The target is a cyclophilin-like domain-containing protein from Pediococcus.

Target sequence: MKITFNESAYLLEPEKNHTAAAIQKKFPQTLTLQRRGDIEYYAKLAFQPVTVGVTTTAQIHAGGLYYYEDWNVLSFQLQGADITPFKMIYLGELESTFVRLLRDAQSELTVKLSND

Starting antibody Fv: VH: QVQLQQSGPRLVRPSQTLSLTCAISGDSITTSTAAWSWIRQSPSRGLEWLGRTRYKGSWDNDYAVSVKSRITVNPDTSRNQFTLQLNSVTPEDTALYYCARIWGYYQGFDIWGQGTLVTVSS VL: QSALTQPASVSGSPGQSITISCTGTSSDSGNGLIVSWYQQHPDKAPKVLLYEYSKRASGVSSRFSGSKSGNTASLTISGLQAEDQADYHCSSASSNGEMVFGGGTKLTVL

Computed backbone of the complex, before any changes:
Amino acid sequence: MKITFNESAYLLEPEKNHTAAAIQKKFPQTLTLQRRGDIEYYAKLAFQPVTVGVTTTAQIHAGGLYYYEDWNVLSFQLQGADITPFKMIYLGELESTFVRLLRDAQSELTVKLSND
Amino acid sequence: QVQLQQSGPRLVRPSQTLSLTCAISGDSITTSTAAWSWIRQSPSRGLEWLGRTRYKGSWDNDYAVSVKSRITVNPDTSRNQFTLQLNSVTPEDTALYYCARIWGYYQGFDIWGQGTLVTVSS
Amino acid sequence: QSALTQPASVSGSPGQSITISCTGTSSDSGNGLIVSWYQQHPDKAPKVLLYEYSKRASGVSSRFSGSKSGNTASLTISGLQAEDQADYHCSSASSNGEMVFGGGTKLTVL
């Protein structure tokens, strides 16, 4: 999986689960990310990936890419948290260079997700 | 418009069980983006979260460590309400009790009940 | 388990700006503080003002603003008005998934 931002590419090894596979099947996708404080960037998907039987977690860590089913969003996490009782699906680890860039980025930004 | 309406007795004797009800209107207790909590307020402890219930395929209940041995939060889908049961009360459980909703992760308590002052006294 | 510390009281005159702090015990950027703010008038239930440090709840005046620096969140009330006299609380999730409140701050409008 490749994340393109400002002409730079960042790589992510996707988790081997049905939700990650379903999201990748819709690539390429251009997403407008909205910033939520120092917590995350998120974007709502235009489609709903399958989630049945996929492992979820309430333990969120900084640098994780997640899917939150109840809002149908991809979440680029900048902070760790226990979000009990809510849970997300872990999709993979963001490059540390990209996470550092996001910490100082503006409130709205555009990324392209692709399989390359 | 979502509203939370509380009911229950205002006086409870020591060693008895405190039982309060929170009725939900304008939303469903089974909405998976919501969690339903009990919170109390006293001069000595301020606001204190007690526990919650949340539905997603099944019920998940979580309780504060300070009351975990005595508390139960029971959802009732047929009446669209949830109850607080706090066993073996003492005068230190005298407080203003609230029910409240959280809507999604990283959100605060966006909807509160009107409050019920419960006195634990002989 | 996190504790949230607020000043016991603050005061200001009409038209002034005031700031109320809410300080957690965690200082790591990876485990930073995520707070909500509530206003409580006497004999009333708390009412949510802000989520996620700074996002205003529906119908909340732009006079209420929030920020965070490290392990401290701040609520700022600009153009102070008599009706702002109330108790103010912050909340956050702790590392074990419990919800935690600050001790509360009484704001007096002089």

The site combines acidic residues (E40, E69, D70), hydrophobic side chains (I39, Y68, W71) and a loop running from Q79 to M88. Binder residues carry H: or L: for the heavy or light chain, target residues have no prefix, and numbering is sequential along each chain. Every structure and effect here comes from a computational prediction, with nothing measured.

## Mutant 1

Problem: L:Y53 rests against G37 and I39, while L:A93 grazes D82. Does L:Y53N + L:A93K compromise recognition of the target?

Solution: No, predicted recognition improves, and this becomes the running best. L:N53 has no lasting contact, but L:K93 reaches D82 and hydrogen-bonds to the T84 backbone. That grip on the loop may explain the gain, though neither substitution is tested alone.

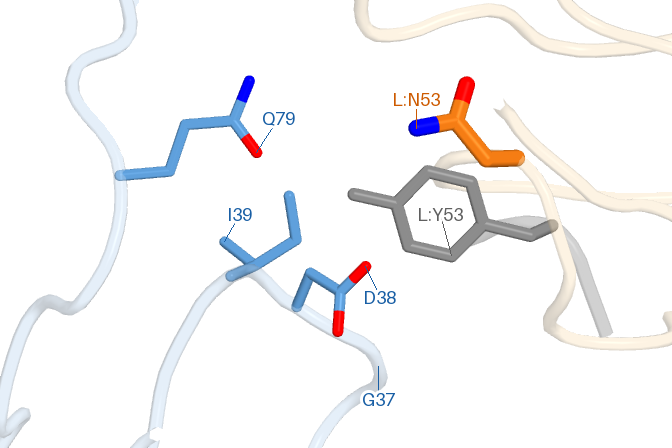
L:Y53N near G37, I39 and Q79, with the old side chain gray, the new one orange and target residues blue. Each close-up shows one of several predicted models, with close polar atoms joined by dashes; some don't hold up in repeat predictions, and the text doesn't count them.

## Mutant 2

Problem: H:S32 hydrogen-bonds to D70. H:R54 forms a salt bridge with D70, bonds to the P85 backbone and lies against P85 and F86. Is H:S32Q + H:R54G worth it?

Solution: Probably not; binding is predicted to fall sharply. H:Q32 only skims the surface and H:G54 loses contact. Removing an arginine that supplies both charge and packing is the likelier cause.

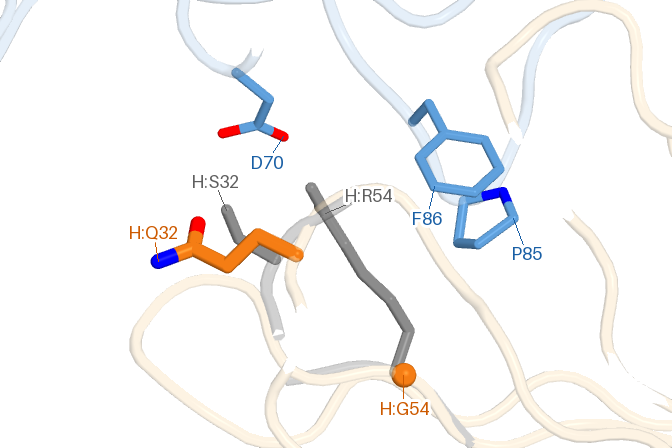
H:S32Q + H:R54G beside D70, P85 and F86.

## Mutant 3

Problem: H:T33 touches D70, and L:I34 spans I39, Q79 and A81. Should H:T33S + L:I34P enhance or reduce affinity?

Solution: A reduction is expected. H:S33 hydrogen-bonds to W71, but L:P34 keeps only I39. Neighboring light-chain contacts with Q79 and G80 also vanish, suggesting that proline distorts CDR-L1.

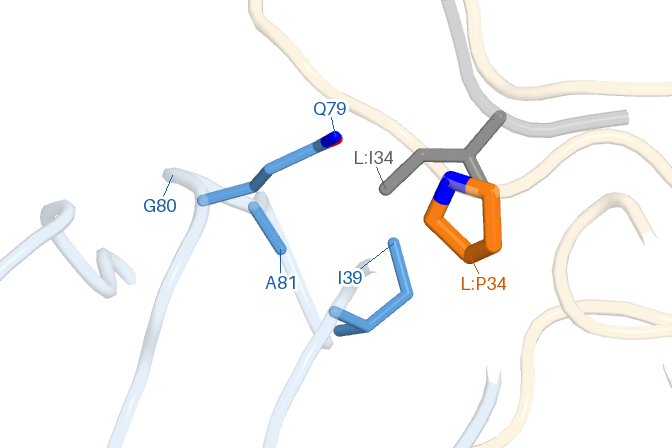
L:I34P with I39, Q79, G80 and A81.

## Mutant 4

Problem: H:T33 sits against D70, and H:A34 brushes F86. Does H:T33P + H:A34S compromise recognition?

Solution: Yes, predicted recognition suffers badly. No reliable binding arrangement emerges, so contacts cannot explain why. Proline may restrict the CDR-H1 backbone unfavorably.

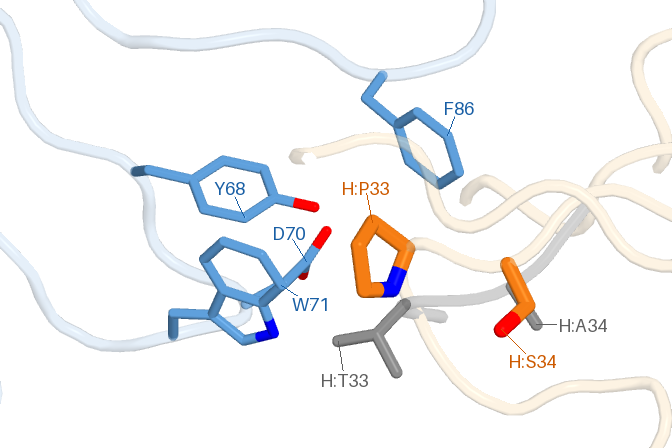
H:T33P + H:A34S laid onto the earlier pose, near D70, W71 and F86.

## Mutant 5

Problem: H:D60 lightly touches P85, and H:I102 leans on F86. Is H:D60F + H:I102L worthwhile?

Solution: Not for binding; little change is expected, and the running best stays. H:F60 finds no steady partner, while H:L102 still meets F86, plausibly because leucine offers similar hydrophobic bulk.

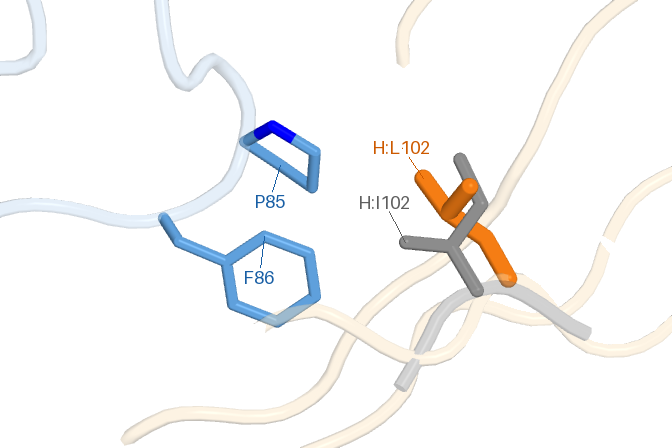
H:I102L beside P85 and F86.

## Mutant 6

Problem: H:W103, in CDR-H3, packs against W71. Is H:W103Y expected to enhance or reduce affinity?

Solution: It is expected to enhance it, and joins the running best. Tyrosine keeps the W71 contact. Elsewhere H:T33 reaches W71, H:Y106 reaches I39 and H:R52 bonds to the T84 backbone, although H:A35 leaves P85 and F86. The smaller ring may let its neighbors settle better.

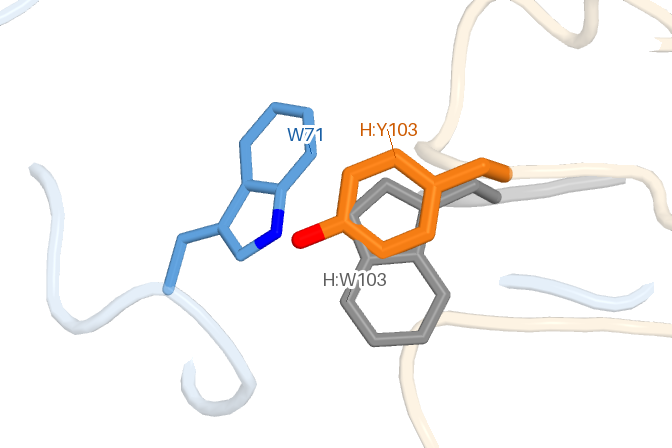
H:W103Y next to W71.

## Mutant 7

Problem: H:R52 and L:K93 both hydrogen-bond to the T84 backbone, and touch P85 and D82 respectively. Does H:R52L + L:K93I compromise recognition?

Solution: Yes, severely, according to the prediction, and the antibody cannot be placed with confidence. Neither new side chain can donate a hydrogen bond, so the loop probably loses two anchors.

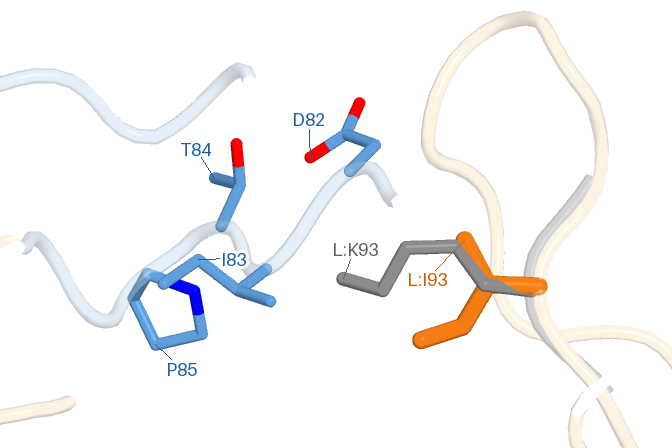
L:K93I laid onto the earlier pose, near D82 and T84.

## Mutant 8

Problem: H:K56 forms salt bridges with E69 and D70. L:N31 lies against G80 and A81, bonding to the latter's backbone. Is H:K56R + L:N31S worth making?

Solution: Probably not; a large drop in binding is predicted, with no dependable complex to inspect. Both substitutions look conservative, but arginine may fit the acidic pair poorly, or serine may be too short to reach A81.

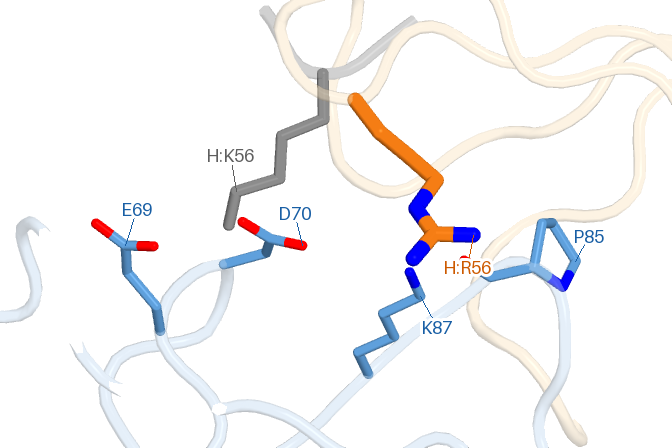
H:K56R laid onto the earlier pose, near E69 and D70.

## Mutant 9

Problem: H:R54 engages D70, P85 and F86. H:Y106 contacts R36, I39, E40 and I83, hydrogen-bonding to E40 and Q77. Should H:R54M + H:Y106R raise or lower affinity?

Solution: It is expected to lower it greatly. H:M54 retains the packing on P85 and F86 but loses the salt bridge and hydrogen bond, while H:R106 touches only W71. Lost charge pairing and lost aromatic packing could both contribute.

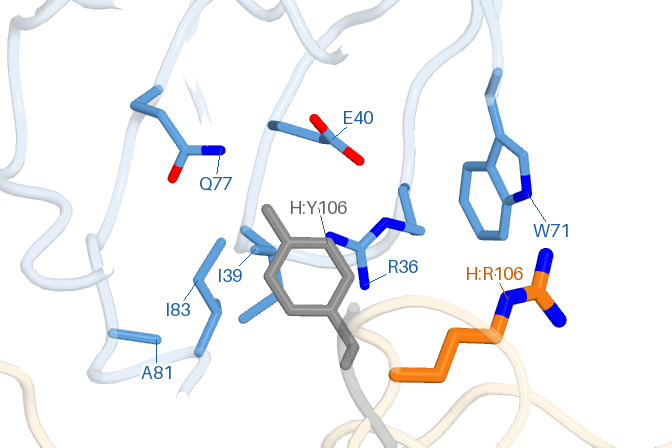
H:Y106R among R36, I39, E40, W71 and I83.

## Mutant 10

Problem: L:E52 forms a salt bridge with R36, and L:K93 holds D82 and T84. Does L:E52K + L:K93F compromise recognition?

Solution: Yes, modelled recognition is far poorer. The antibody docks differently, with L:K52 pairing with E13 and L:F93 grazing S96. Repulsion from R36 and loss of the T84 bond may disfavor the original arrangement.

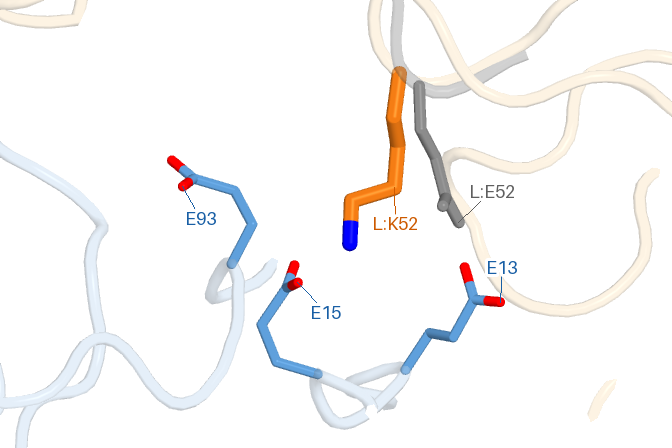
L:E52K near E13, E15 and E93, with the old binder laid onto the new pose.

## Mutant 11

Problem: H:S32 hydrogen-bonds to D70, and L:G32 bonds backbone to backbone with G80. Does H:S32T + L:G32Y pay off?

Solution: Probably not; binding is predicted to fall. H:T32 preserves its bond, whereas L:Y32 trades the G80 bond for packing against Q79. H:R52 and H:Q107 also lose bonds to the target loop, so the added bulk may disturb its fit.

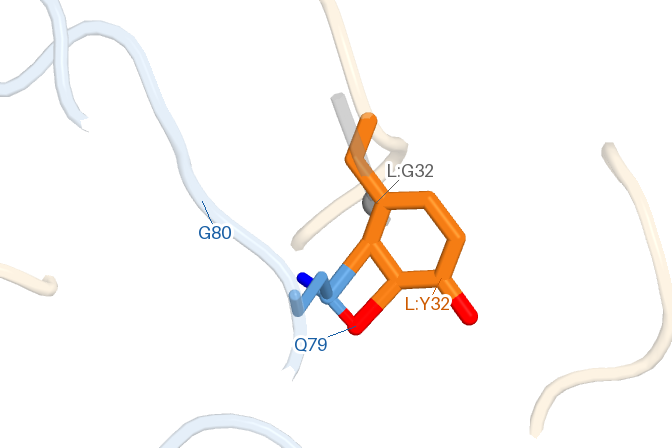
L:G32Y beside Q79 and G80.

## Mutant 12

Problem: H:G104 makes only glancing contact with W71 and F86. Is H:G104W likely to enhance or reduce affinity?

Solution: A steep reduction is expected. Tryptophan reaches Y68, W71, I83 and F86, but H:Y105 loses its packing against E40 and I83, and H:R52 loses its T84 bond. The large ring seems to gain contacts at its neighbors' expense.

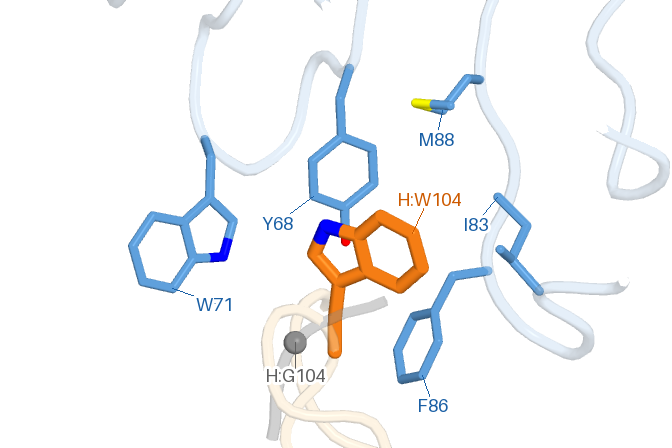
H:G104W among Y68, W71, I83 and F86.

## Mutant 13

Problem: H:D60 just reaches P85, and L:S94 has no consistent target contact. Does H:D60E + L:S94G compromise recognition?

Solution: No, predicted recognition improves, giving a new running best. H:E60 forms a salt bridge with K87, while L:G94 remains out of contact. Glutamate's extra carbon probably supplies the reach, and its charge may offset H:R54, now close to K87. An indirect contribution from the glycine remains possible.

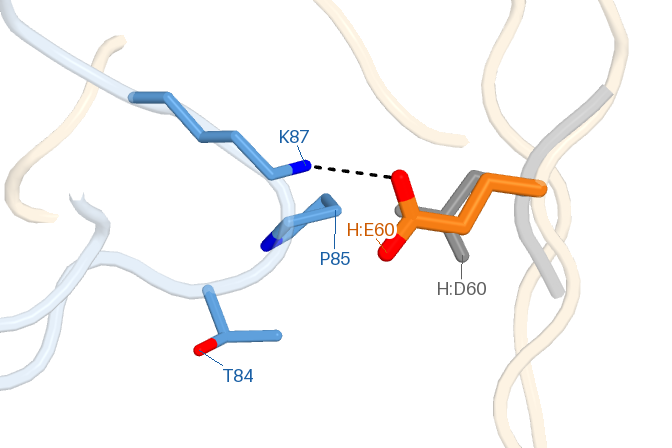
H:D60E with T84, P85 and K87.

## Mutant 14

Problem: H:G104 skims W71 and F86. H:Q107 touches F86 and bonds to the backbones of I83 and T84. Is H:G104V + H:Q107I worth it?

Solution: Probably not; predicted binding drops sharply. H:V104 meets Y68 and W71, H:I107 has no stable contact, and H:R52 again loses its T84 bond. Crowding at H:104 is a plausible cause, as with tryptophan.

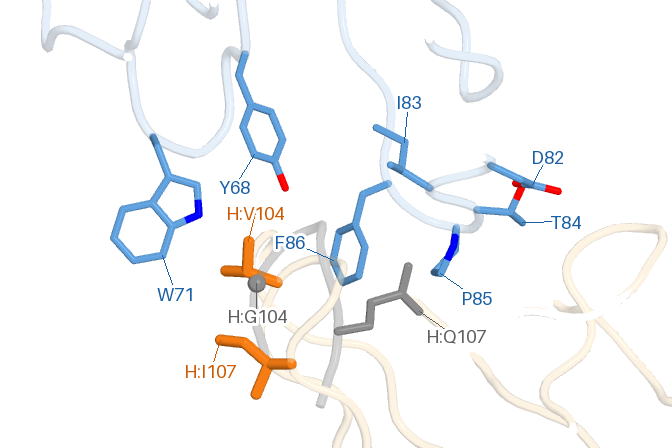
H:G104V + H:Q107I near Y68, W71, I83, T84 and F86.

## Mutant 15

Problem: H:Y106 contacts R36, I39, E40 and I83 and bonds to Q77, while H:Q107 holds I83, T84 and F86. Should H:Y106F + H:Q107G enhance or reduce affinity?

Solution: Neither is expected, so the running best stays. H:F106 keeps I39, E40 and I83, and H:G107 loses contact. The ring at H:106 apparently matters more than its hydroxyl. The glutamine also seems dispensable here, suggesting that mutant 14 suffers from the side chains it adds.

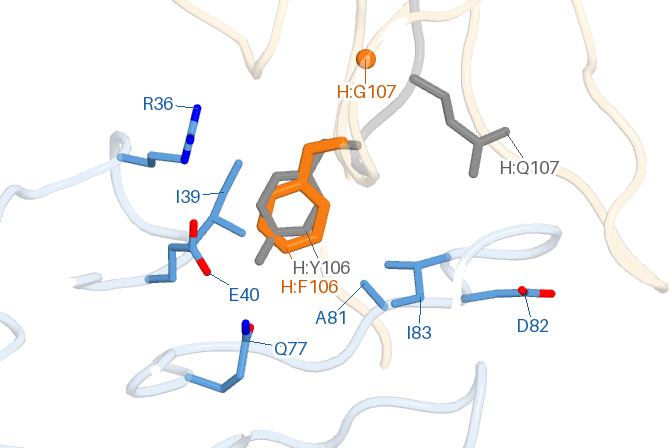
H:Y106F + H:Q107G near I39, E40, Q77 and I83.

## Mutant 16

Problem: H:K56 pairs with E69 and D70, and L:G97 brushes D82 and T84. Does H:K56I + L:G97I compromise recognition?

Solution: Yes, a large loss is predicted, and no trustworthy pose remains to explain it. Isoleucine cannot replace the lysine's salt bridges, and at L:97 it may crowd the target loop.

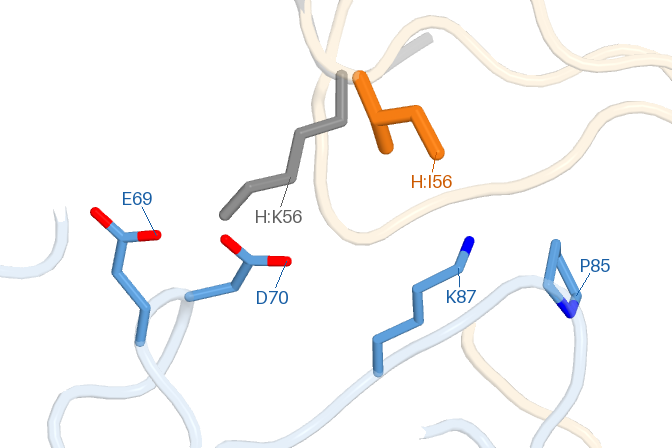
H:K56I laid onto the earlier pose, near E69 and D70.

## The overall best

Mutant 13 ranks highest, with predicted binding far better than the start. It carries H:D60E + H:W103Y + L:Y53N + L:A93K + L:S94G.

Its sequence: VH: QVQLQQSGPRLVRPSQTLSLTCAISGDSITTSTAAWSWIRQSPSRGLEWLGRTRYKGSWENDYAVSVKSRITVNPDTSRNQFTLQLNSVTPEDTALYYCARIYGYYQGFDIWGQGTLVTVSS VL: QSALTQPASVSGSPGQSITISCTGTSSDSGNGLIVSWYQQHPDKAPKVLLYENSKRASGVSSRFSGSKSGNTASLTISGLQAEDQADYHCSSKGSNGEMVFGGGTKLTVL

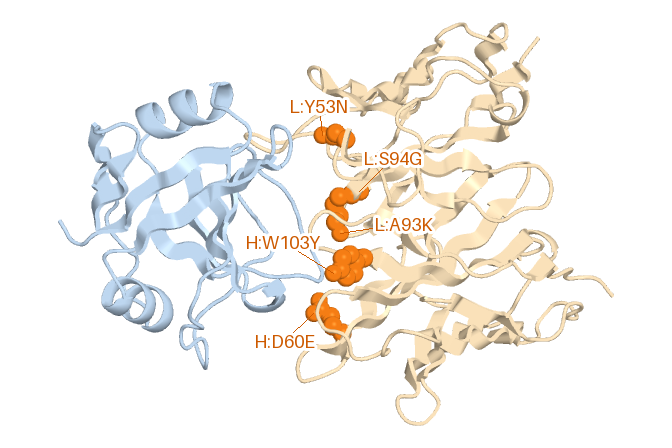
The final complex, with the target pale blue, the binder pale orange and side chains that differ from the start as orange spheres.

## What this target wants

The predictions favor an aromatic center in CDR-H3: tyrosine over tryptophan at H:103 against W71, and tyrosine or phenylalanine at H:106 against I39 and I83. H:Y105 makes broad contacts too, though it is never varied.

Around that center, they favor matched charges: H:R54 and H:K56 facing the E69 and D70 patch, H:E60 facing K87, and L:E52 facing R36. Hydrogen bonds from H:R52, L:K93 and L:N31 hold the target loop's backbone. Most of these preferences are inferred from paired substitutions, so individual contributions are uncertain.

The predictions argue against removing or reversing those charges, putting proline at H:33 or L:34, and adding bulk at L:G32 or especially H:G104. A larger side chain can touch more of this target and still weaken predicted binding.